Researcher: The binder covers a surface of helix, strand and loop on a DUF1330 domain-containing protein from Myxococcota.

The target sequence is: MSRPRRPHSPLHRSDRRHVGRGGARTMTAYCLWNVRAVHDPAAMADYVAKVPPTVAQFGGEYLVVGGPLEPVEGEWRPDYPVLIRFPSMASARAWYDSPEYGALREQRLRATSGDAVFMDSSGVTEHLAPRPDAPSGRAH

The starting antibody Fv is: VH: QVQLQESGPGLVAPSQSLSITCTVSGFSITYFDLNWVRQPPGKGLEWLGMIRYGGSTYYNSALKSRLSISKDNSKSQVFLKMNSLHTDDTARYYCARDIALIMDYWGQGTTVTVSS VL: DIVLTQSPASLSASVGETVTITCRASGNIYKRLAWYQQKQGKSPQLLVYYASNLLDGVPSRFSGSGSGTQYSLKINSLQPDDFGSYYCQHIDFTYTFGGGTKLEIK

Here is the predicted structure of the unmutated complex.
């Protein structure tokens, strides 16, 4: 990616530019749900059985589906978090608004109470890129 | 119609191993987590552990060294193994379907007696 | 880990009475509490989730309440079919149960 440029000549630029690769920021999207309560367990079970293929069709990947939580600070206490990564905000929105997901979305909204937020990596810069892990071990 | 059914050995000698099978129908264990819970005669419920739909397992910390949970997705079966049995392990053993950390469907349970 | 303490451990009551069973948590559980009923000789059945939500099909004479560390299950107009044991459960990844309350009909 860092080699798309040509010599100072402006004329060389139009011939050799890497379209769609250089300078574009493809922002990974992270979609976070917290399921606060399940009002209709049967409808939720049906949803759980059917939703994963729709996520996969749009390039999504489940990263967290409940599991152990360790509160560290503050007042926020998630009940049952779900985190899905999509290749972009556009792909996340396309899935959410898709015919494939639409009826399942409505079923989930009727069967549960919760919150959802979509966020992307637009705030990350290269100097905030991965750091070495802290050397401290976890205490039990 | 969701159903879970436990099948176990009935009587087992101390120091031996216990194996119980949970067979499910009406839902897929490739999408649902399952829990194991036991109940000694006349006593309360004790969570033993669970297997995630993806195969990860978690156990009651007090029993972890003796427990193993596994599954066979193609047979719709989940397995509990407990080693080094003691008479205090006499109980009714249940499997139960998990929905967001609550257990909405339970099997009928199977009684295991640990006695010489 | 959270410890749940149910009280009373057992009680006897007559048909038509109102009973209350309590579940005390060792720390704030933010209404993440379920109640199960276990009729004599049967498996447990979910009644209440998130402290106060009745599962569809559960009679309205059952109600759950509470917040923080103190939670209750109330049964109005007790029926013979309500005889059995009741367990609270912390809705978290430890799946901690209370010790149970055995309800006997006089």
């Amino acid at each position: 990616m860092s080699r798309p440029r040509r010599p100072h000549s402006p004329l060389h630029r139009s011939d050799r530019r890497h379209v769609g690769r250089g300078g574009a920021r493809t922002m990974t999207a992270y979609c976070l749900w917290n399921v606060r309560a399940v009002h209709d367990p049967a409808a939720m079970a049906d949803y759980v059985a059917k939703v994963p293929p729709t996520v996969a069709q749009f390039g999504g990947e489940y990263l967290v589906v409940g599991g152990p939580l360790e509160p560290v600070e503050g007042e926020w206490r998630p009940d049952y978090p779900v985190l899905i990564r999509f290749p972009s905000m556009a792909s996340a929105r396309a899935w959410y608004d898709s015919p494939e997901y639409g009826a399942l979305r409505e079923q989930r909204l009727r069967a549960t109470s919760g919150d959802a937020v979509f966020m992307d990596s637009s705030g990350v810069t290269e100097h905030l890129a991965p750091r070495p892990d802290a050397p401290s071990g976890r205490a039990h | 119609q969701v159903q879970l059914q436990e099948s176990g050995p009935g009587l087992v000698a101390p120091s031996q191993s216990l194996s119980i099978t949970c067979t499910v129908s009406g839902f897929s264990i490739t999408y649902f987590d399952l829990n194991w819970v036991r109940q000694p005669p006349g006593k309360g419920l004790e969570w033993l552990g669970m297997i995630r739909y993806g195969g990860s397992t978690y156990y009651n910390s007090a029993l972890k060294s003796r427990l193993s949970i596994s599954k066979d997705n193609s047979k719709s079966q989940v397995f509990l193994k407990m080693n080094s049995l003691h008479t205090d392990d006499t109980a009714r053993y249940y499997c139960a379907r998990d929905i967001a950390l609550i257990m909405d469907y339970w099997g009928q349970g199977t009684t295991v007696t640990v006695s010489s | 880990d959270i410890v749940l303490t149910q009280s009373p451990a057992s009680l006897s009551a007559s048909v038509g009475e109102t009973v209350t069973i309590t579940c005390r948590a060792s720390g704030n559980i933010y209404k993440r509490l379920a109640w199960y009923q276990q009729k004599q000789g049967k498996s447990p059945q979910l009644l209440v989730y998130y402290a106060s939500n009745l599962l569809d099909g559960v009679p309205s004479r059952f109600s759950g309440s509470g917040s923080g560390t103190q939670y209750s299950l109330k049964i109005n107009s007790l029926q013979p079919d309500d005889f059995g044991s009741y367990y609270c459960q912390h809705i978290d990844f430890t799946y901690t149960f209370g010790g149970g309350t055995k309800l006997e009909i006089k």

How should I read the results?

Modeller: All structures and outcomes here are model predictions, untested by experiment. H: and L: mark the antibody's heavy and light chains, and unprefixed residues are the target's. Numbering is sequential along each chain. Each round modifies the running best and is compared with it.

Researcher: What does H:Ile99→Asp do?

Modeller: It is expected to hurt badly. In CDR-H3, the isoleucine packs against helix residue Ala45, whereas the aspartate variant has no reliable pose. Pressing a charge against a methyl group is probably costly. The starting design stays.

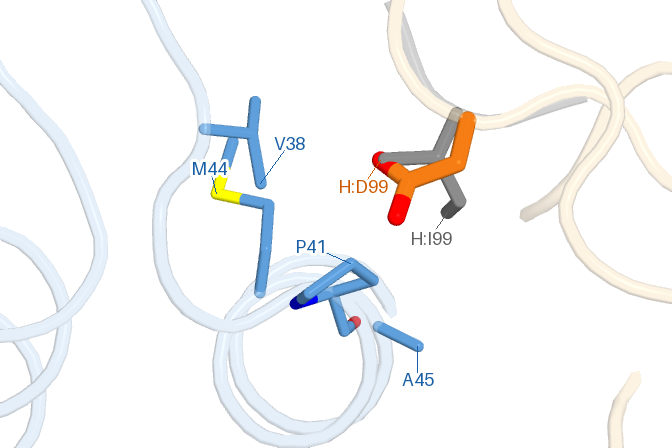
H:Ile99→Asp overlaid on the earlier pose near Met44 and Ala45, with the old side chain gray, the new one orange and target residues blue. Throughout, dashed lines are the polar contacts of just the one model drawn; the description keeps to bonds found in a majority of the models.

Researcher: And H:Tyr31→Phe/H:Tyr58→Ser/H:Leu101→Pro?

Modeller: That scores far below the start and is dropped. The original residues rest on Pro52, Pro68 and Tyr80 respectively, and the variant cannot be placed confidently. Serine offers less packing surface and proline constrains the backbone, but the blame cannot be divided.

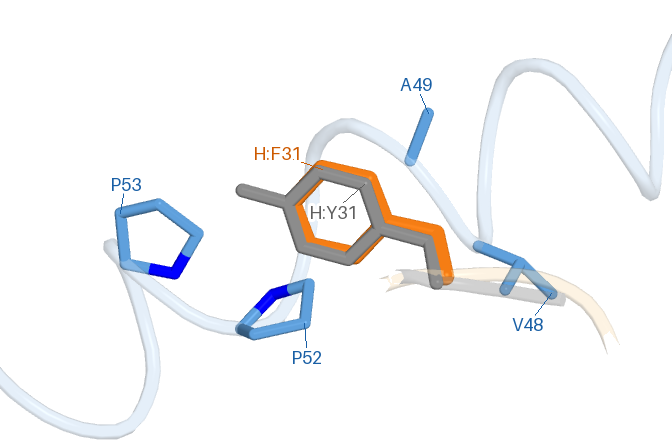
H:Tyr31→Phe overlaid on the earlier pose near Ala49 and Pro52.

Researcher: What about L:Arg32→Leu, in CDR-L1?

Modeller: It is expected to hurt, so arginine stays. Arginine forms a salt bridge with Asp79 and hydrogen bonds to the backbone of Arg77 and Pro78. Leucine can do neither, which may explain why its pose is uncertain.

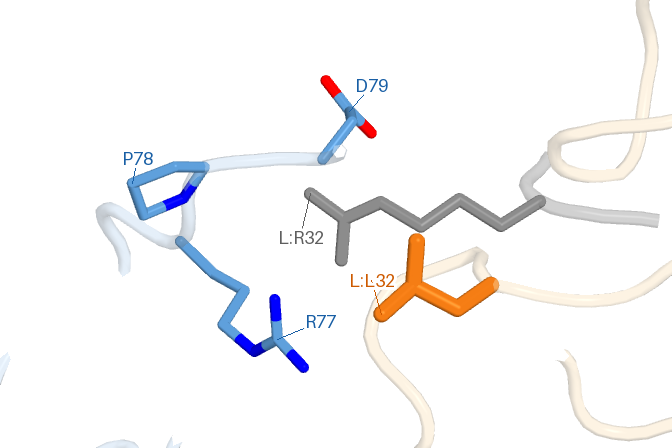
L:Arg32→Leu beside Arg77, Pro78 and Asp79.

Researcher: How does H:Arg52→His fare?

Modeller: It scores about level and is not adopted. Histidine keeps this CDR-H2 position's hydrogen bond to the Val65 backbone, suggesting that another donor can serve. Elsewhere, L:Tyr30 loses its packing on Arg77, and L:Arg32 its bond to Pro78.

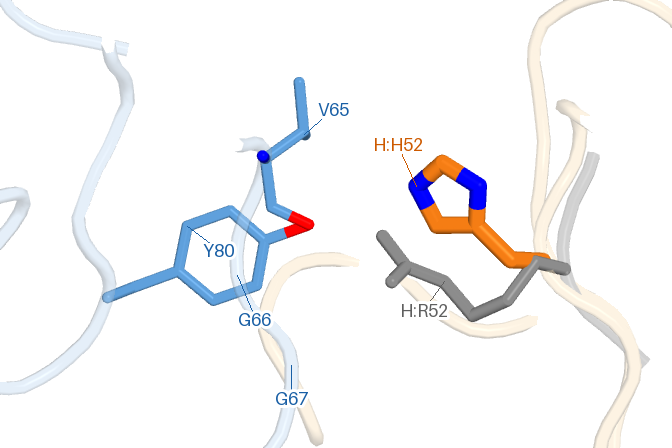
H:Arg52→His near Val65, Gly66 and Gly67.

Researcher: What happens with L:Phe93→Leu?

Modeller: The variant scores far below the running best and is discarded. This CDR-L3 ring lies against Gly67 and Pro68, while leucine yields no dependable pose. Glycine leaves the backbone exposed, and a flat ring probably covers it better than a short, branched side chain.

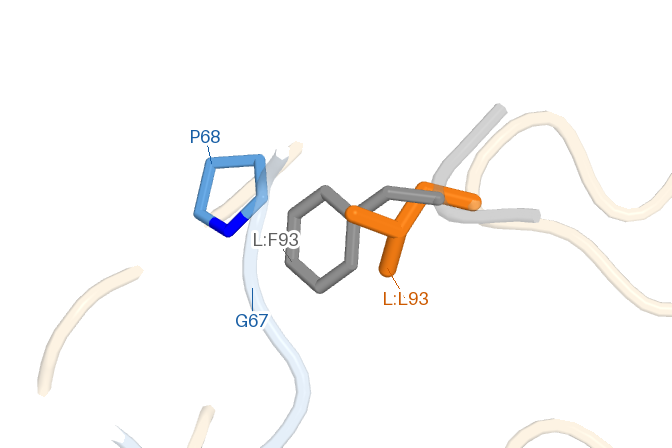
L:Phe93→Leu beside Gly67 and Pro68.

Researcher: And H:Tyr53→Phe?

Modeller: It is expected to help, and becomes the running best. Both rings pack on strand residue Val65 from CDR-H2, so the contacts don't explain the gain. Possibly the hydroxyl is a burden beside a nonpolar valine.

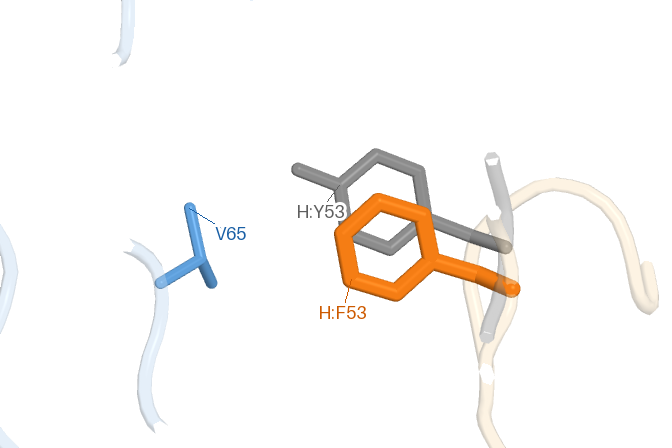
H:Tyr53→Phe beside Val65.

Researcher: What does H:Tyr58→Leu bring?

Modeller: It scores above the running best and is carried forward. Leucine packs on Pro68 as tyrosine does. Meanwhile H:Arg52 gains a hydrogen bond to the Gly67 backbone, L:Phe93 reaches Gly66, L:Tyr50 shifts from Arg36 to Val38, and L:Arg32 stops packing on Arg77. The smaller hydrophobic side chain may let its neighbours settle closer to the glycine loop.

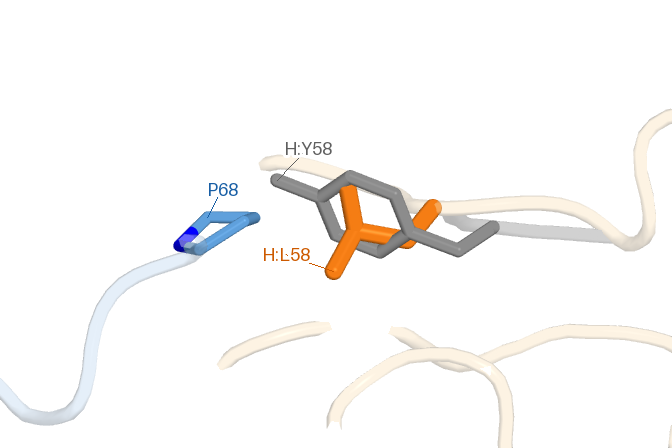
H:Tyr58→Leu beside Pro68.

Researcher: How about H:Leu58→Gln/L:Leu55→Phe?

Modeller: Together they are expected to hurt severely, and both leucines stay. These sit against Pro68 and Pro41 respectively, but the variant has no trustworthy pose. Glutamine's polarity, phenylalanine's bulk or both could be responsible.

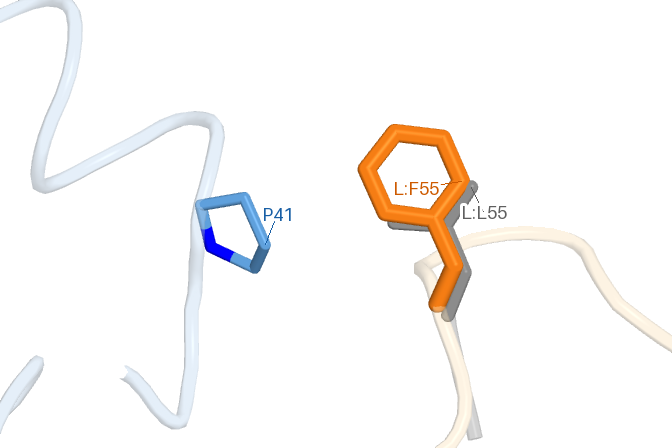
L:Leu55→Phe overlaid on the earlier pose near Pro41.

Researcher: And L:Tyr49→Trp/L:Leu55→His?

Modeller: This pair scores below the running best and is set aside. The framework tyrosine packs on Val38, His39 and Pro41 and hydrogen bonds to the His39 backbone. Tryptophan loses both interactions with His39, while histidine only grazes the Pro41 that leucine covers. Either loss could matter.

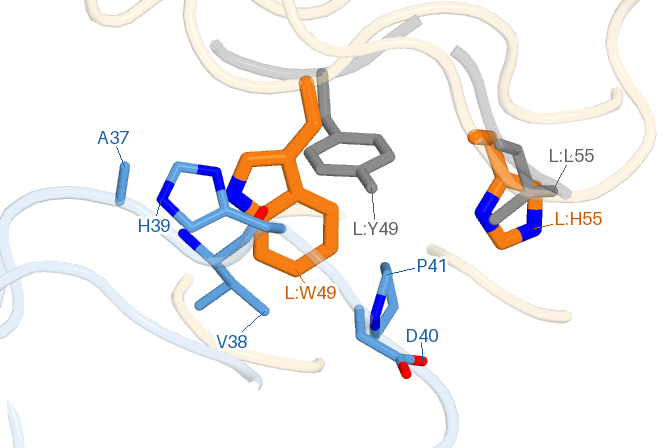
L:Tyr49→Trp/L:Leu55→His near Val38, His39 and Pro41.

Researcher: What comes of H:Tyr31→Leu/H:Asp33→Ser/H:Leu58→Ile?

Modeller: The combination is expected to hurt, so none is kept. In CDR-H1, tyrosine spans Ala49 and Pro52, but leucine reaches only Ala49. Position 33 has no stable target contact either way. Isoleucine still meets Pro68, while L:Tyr50 loses Val38. Thinner packing is a plausible cause, though no single change is isolated.

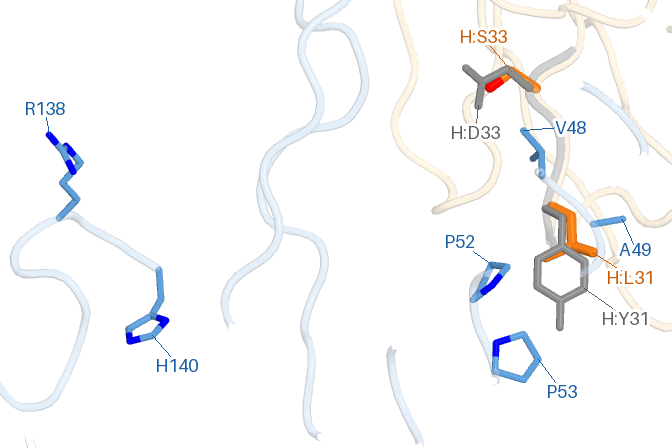
H:Tyr31→Leu/H:Asp33→Ser with Ala49 and Pro52 among the target residues drawn.

Researcher: What about H:Ala100→Phe/L:Tyr30→Arg?

Modeller: It scores above the running best and replaces it. Alanine hardly reaches Val38 and Tyr80, whereas phenylalanine packs against Val35, Val38, Met44, Val48 and Tyr80, apparently filling a hydrophobic pocket. L:Arg30 retains tyrosine's packing on Arg77, adding a hydrogen bond to its backbone and a salt bridge with Asp79. L:Arg32 gains a bond to the Arg36 backbone, and H:Phe32 loses Ala49. Either change could supply the benefit.

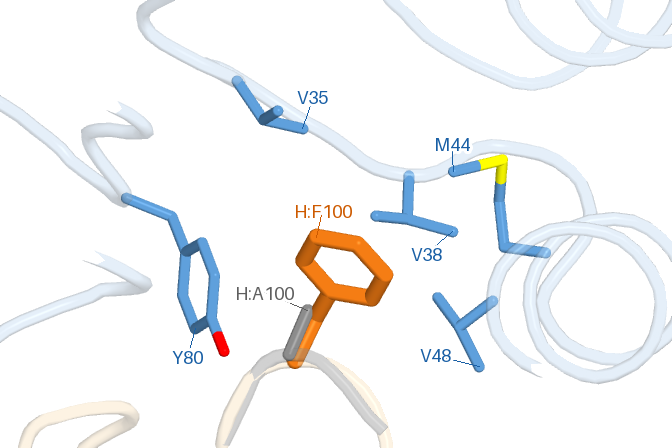
H:Ala100→Phe among Val35, Val38, Met44, Val48 and Tyr80.

Researcher: And H:Phe53→Gln/L:Arg30→Leu?

Modeller: The result is roughly a tie, and the running best stands. Glutamine gives up steady contact with Val65. Leucine loses the salt bridge and hydrogen bond and merely brushes Arg77, while L:Arg32 switches its backbone bond from Arg36 to Arg77. The lost contacts appear dispensable here, which hints that the pocket matters more in the previous round.

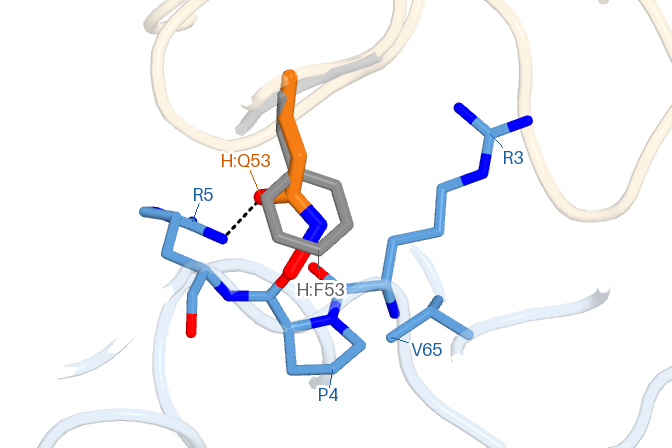
H:Phe53→Gln with Val65 and the target's Arg3, Pro4 and Arg5.

Researcher: How does H:Phe100→Met compare?

Modeller: It is expected to make little difference, so phenylalanine remains. Methionine misses Val48 but still contacts Val35, Val38, Met44 and Tyr80. The pocket seems to accept hydrophobic bulk without requiring a ring.

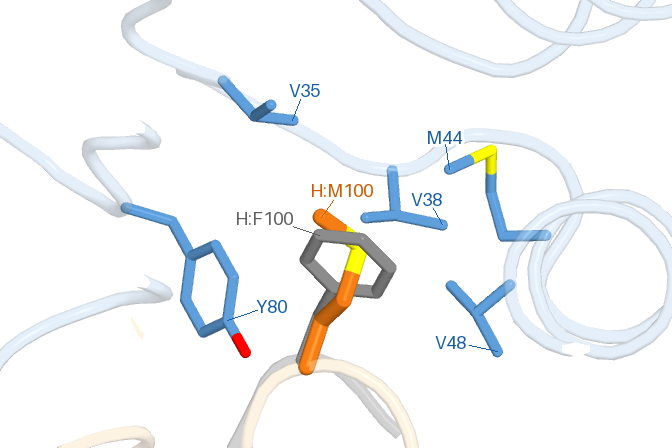
H:Phe100→Met among Val35, Val38, Met44, Val48 and Tyr80.

Researcher: What does H:Phe32→Asp/L:Phe93→Met do?

Modeller: It scores below the running best and is rejected. H:Phe32 packs on Ala45 and Val48, whereas aspartate only skims Val48 and Arg3. Methionine preserves the contacts with Gly66, Gly67 and Pro68. I suspect the charge facing a nonpolar helix, though losing the light-chain ring may contribute.

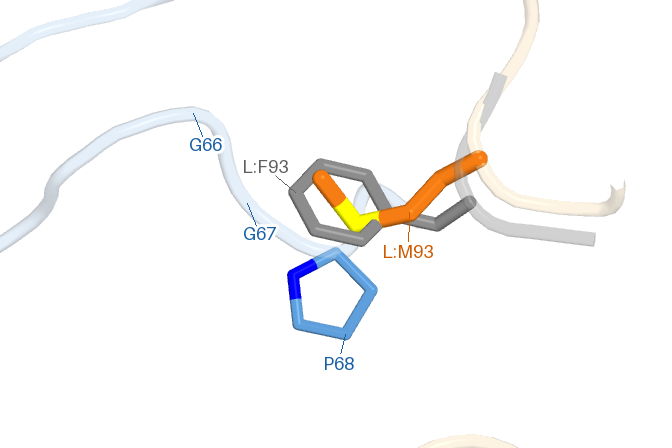
L:Phe93→Met beside Gly66, Gly67 and Pro68.

Researcher: And H:Tyr31→His?

Modeller: It scores about the same, and tyrosine stays. Histidine keeps Ala49 and lets go of Pro52. That contact seems expendable, so its loss alone may not explain the earlier result with leucine here.

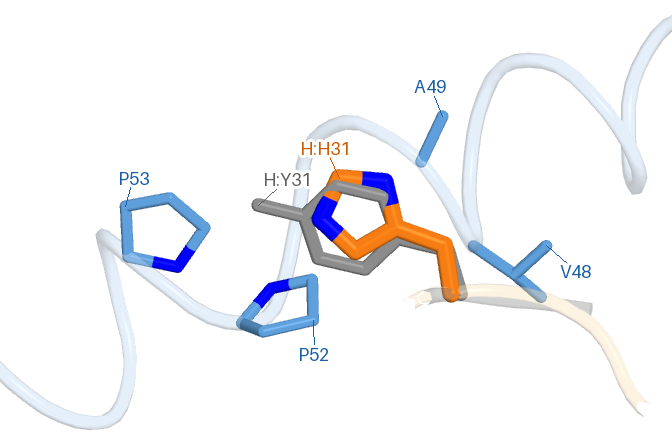
H:Tyr31→His near Ala49 and Pro52.

Researcher: What about H:Tyr31→Arg/H:Phe100→Tyr/L:Phe93→Trp?

Modeller: These are expected to help, and all are carried forward. Arginine keeps the packing on Ala49 and Pro52 and adds a hydrogen bond to the Ala49 backbone. Tyrosine contacts the same pocket residues as phenylalanine. Tryptophan covers Gly66, Gly67 and Pro68 and extends to Tyr80, while L:Arg32 stops packing on Asp79. The added bond and broader ring are plausible contributors, but neither is isolated.

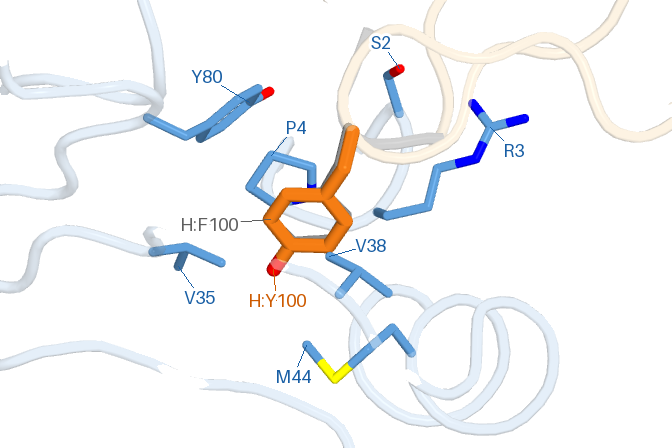
H:Phe100→Tyr near Val35, Val38, Met44 and Tyr80.

Researcher: How does H:Phe32→Trp/L:Arg32→Gln fare?

Modeller: It scores below the running best and is not kept. Phenylalanine touches Ala45, Val48 and Ala49, but tryptophan holds only Ala45. Glutamine retains the Arg36 backbone bond, while the Asp79 salt bridge becomes a hydrogen bond. The pose shifts: L:Asn53 bonds to His39 and L:Trp93 to the Gly67 backbone, but H:Arg31 loses its Ala49 packing and H:Arg52 its Gly67 bond. Excess bulk or lost charge could be the cause.

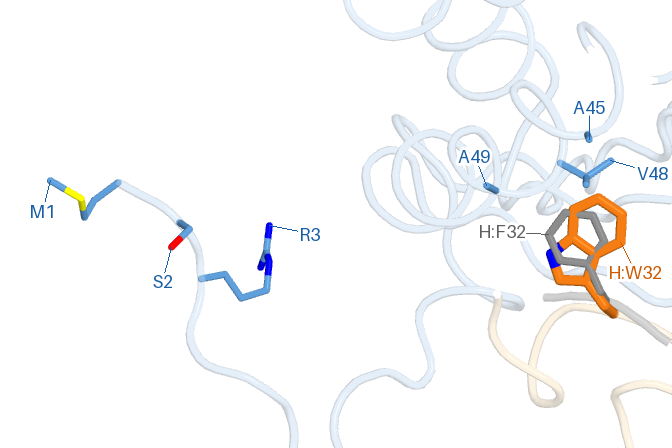
H:Phe32→Trp near Ala45, Val48 and Ala49.

Researcher: Which design is best overall?

Modeller: The one carrying H:Tyr31→Arg/H:Tyr53→Phe/H:Tyr58→Leu/H:Ala100→Tyr/L:Tyr30→Arg/L:Phe93→Trp. It scores far above the start, with a confidently predicted interface.

Its sequence is: VH: QVQLQESGPGLVAPSQSLSITCTVSGFSITRFDLNWVRQPPGKGLEWLGMIRFGGSTLYNSALKSRLSISKDNSKSQVFLKMNSLHTDDTARYYCARDIYLIMDYWGQGTTVTVSS VL: DIVLTQSPASLSASVGETVTITCRASGNIRKRLAWYQQKQGKSPQLLVYYASNLLDGVPSRFSGSGSGTQYSLKINSLQPDDFGSYYCQHIDWTYTFGGGTKLEIK

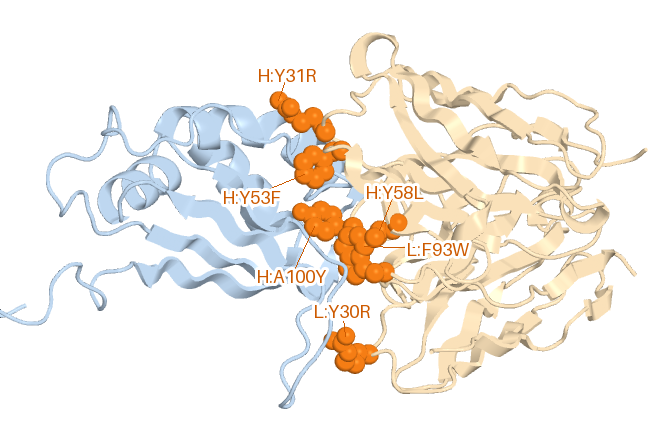
The final complex, with the target pale blue, the binder pale orange and side chains that differ from the start as orange spheres.

Researcher: So what does this target want from a binder?

Modeller: The predictions favor a hydrophobic centre with polar anchors around it. Position H:100 suits a large side chain, such as tyrosine, phenylalanine or methionine, in the pocket around Val38, Met44 and Tyr80. H:Ile99 and H:Phe32 cover the nonpolar helix face, and H:Leu101 rests on Tyr80. The loop from Gly66 to Pro68 favors an aromatic ring at L:93 and leucine at H:58.

Around that centre, the favored designs keep L:Arg32 paired with Asp79, L:Tyr49 bonded to the His39 backbone, and a donor at H:52 for the Val65 backbone. H:31, H:53 and L:30 appear more tolerant.

The predictions argue against aspartate facing the helix, leucine at L:93 or L:32, and, less certainly because the changes come in combinations, polar residues at H:58 or tryptophan at H:32 or L:49.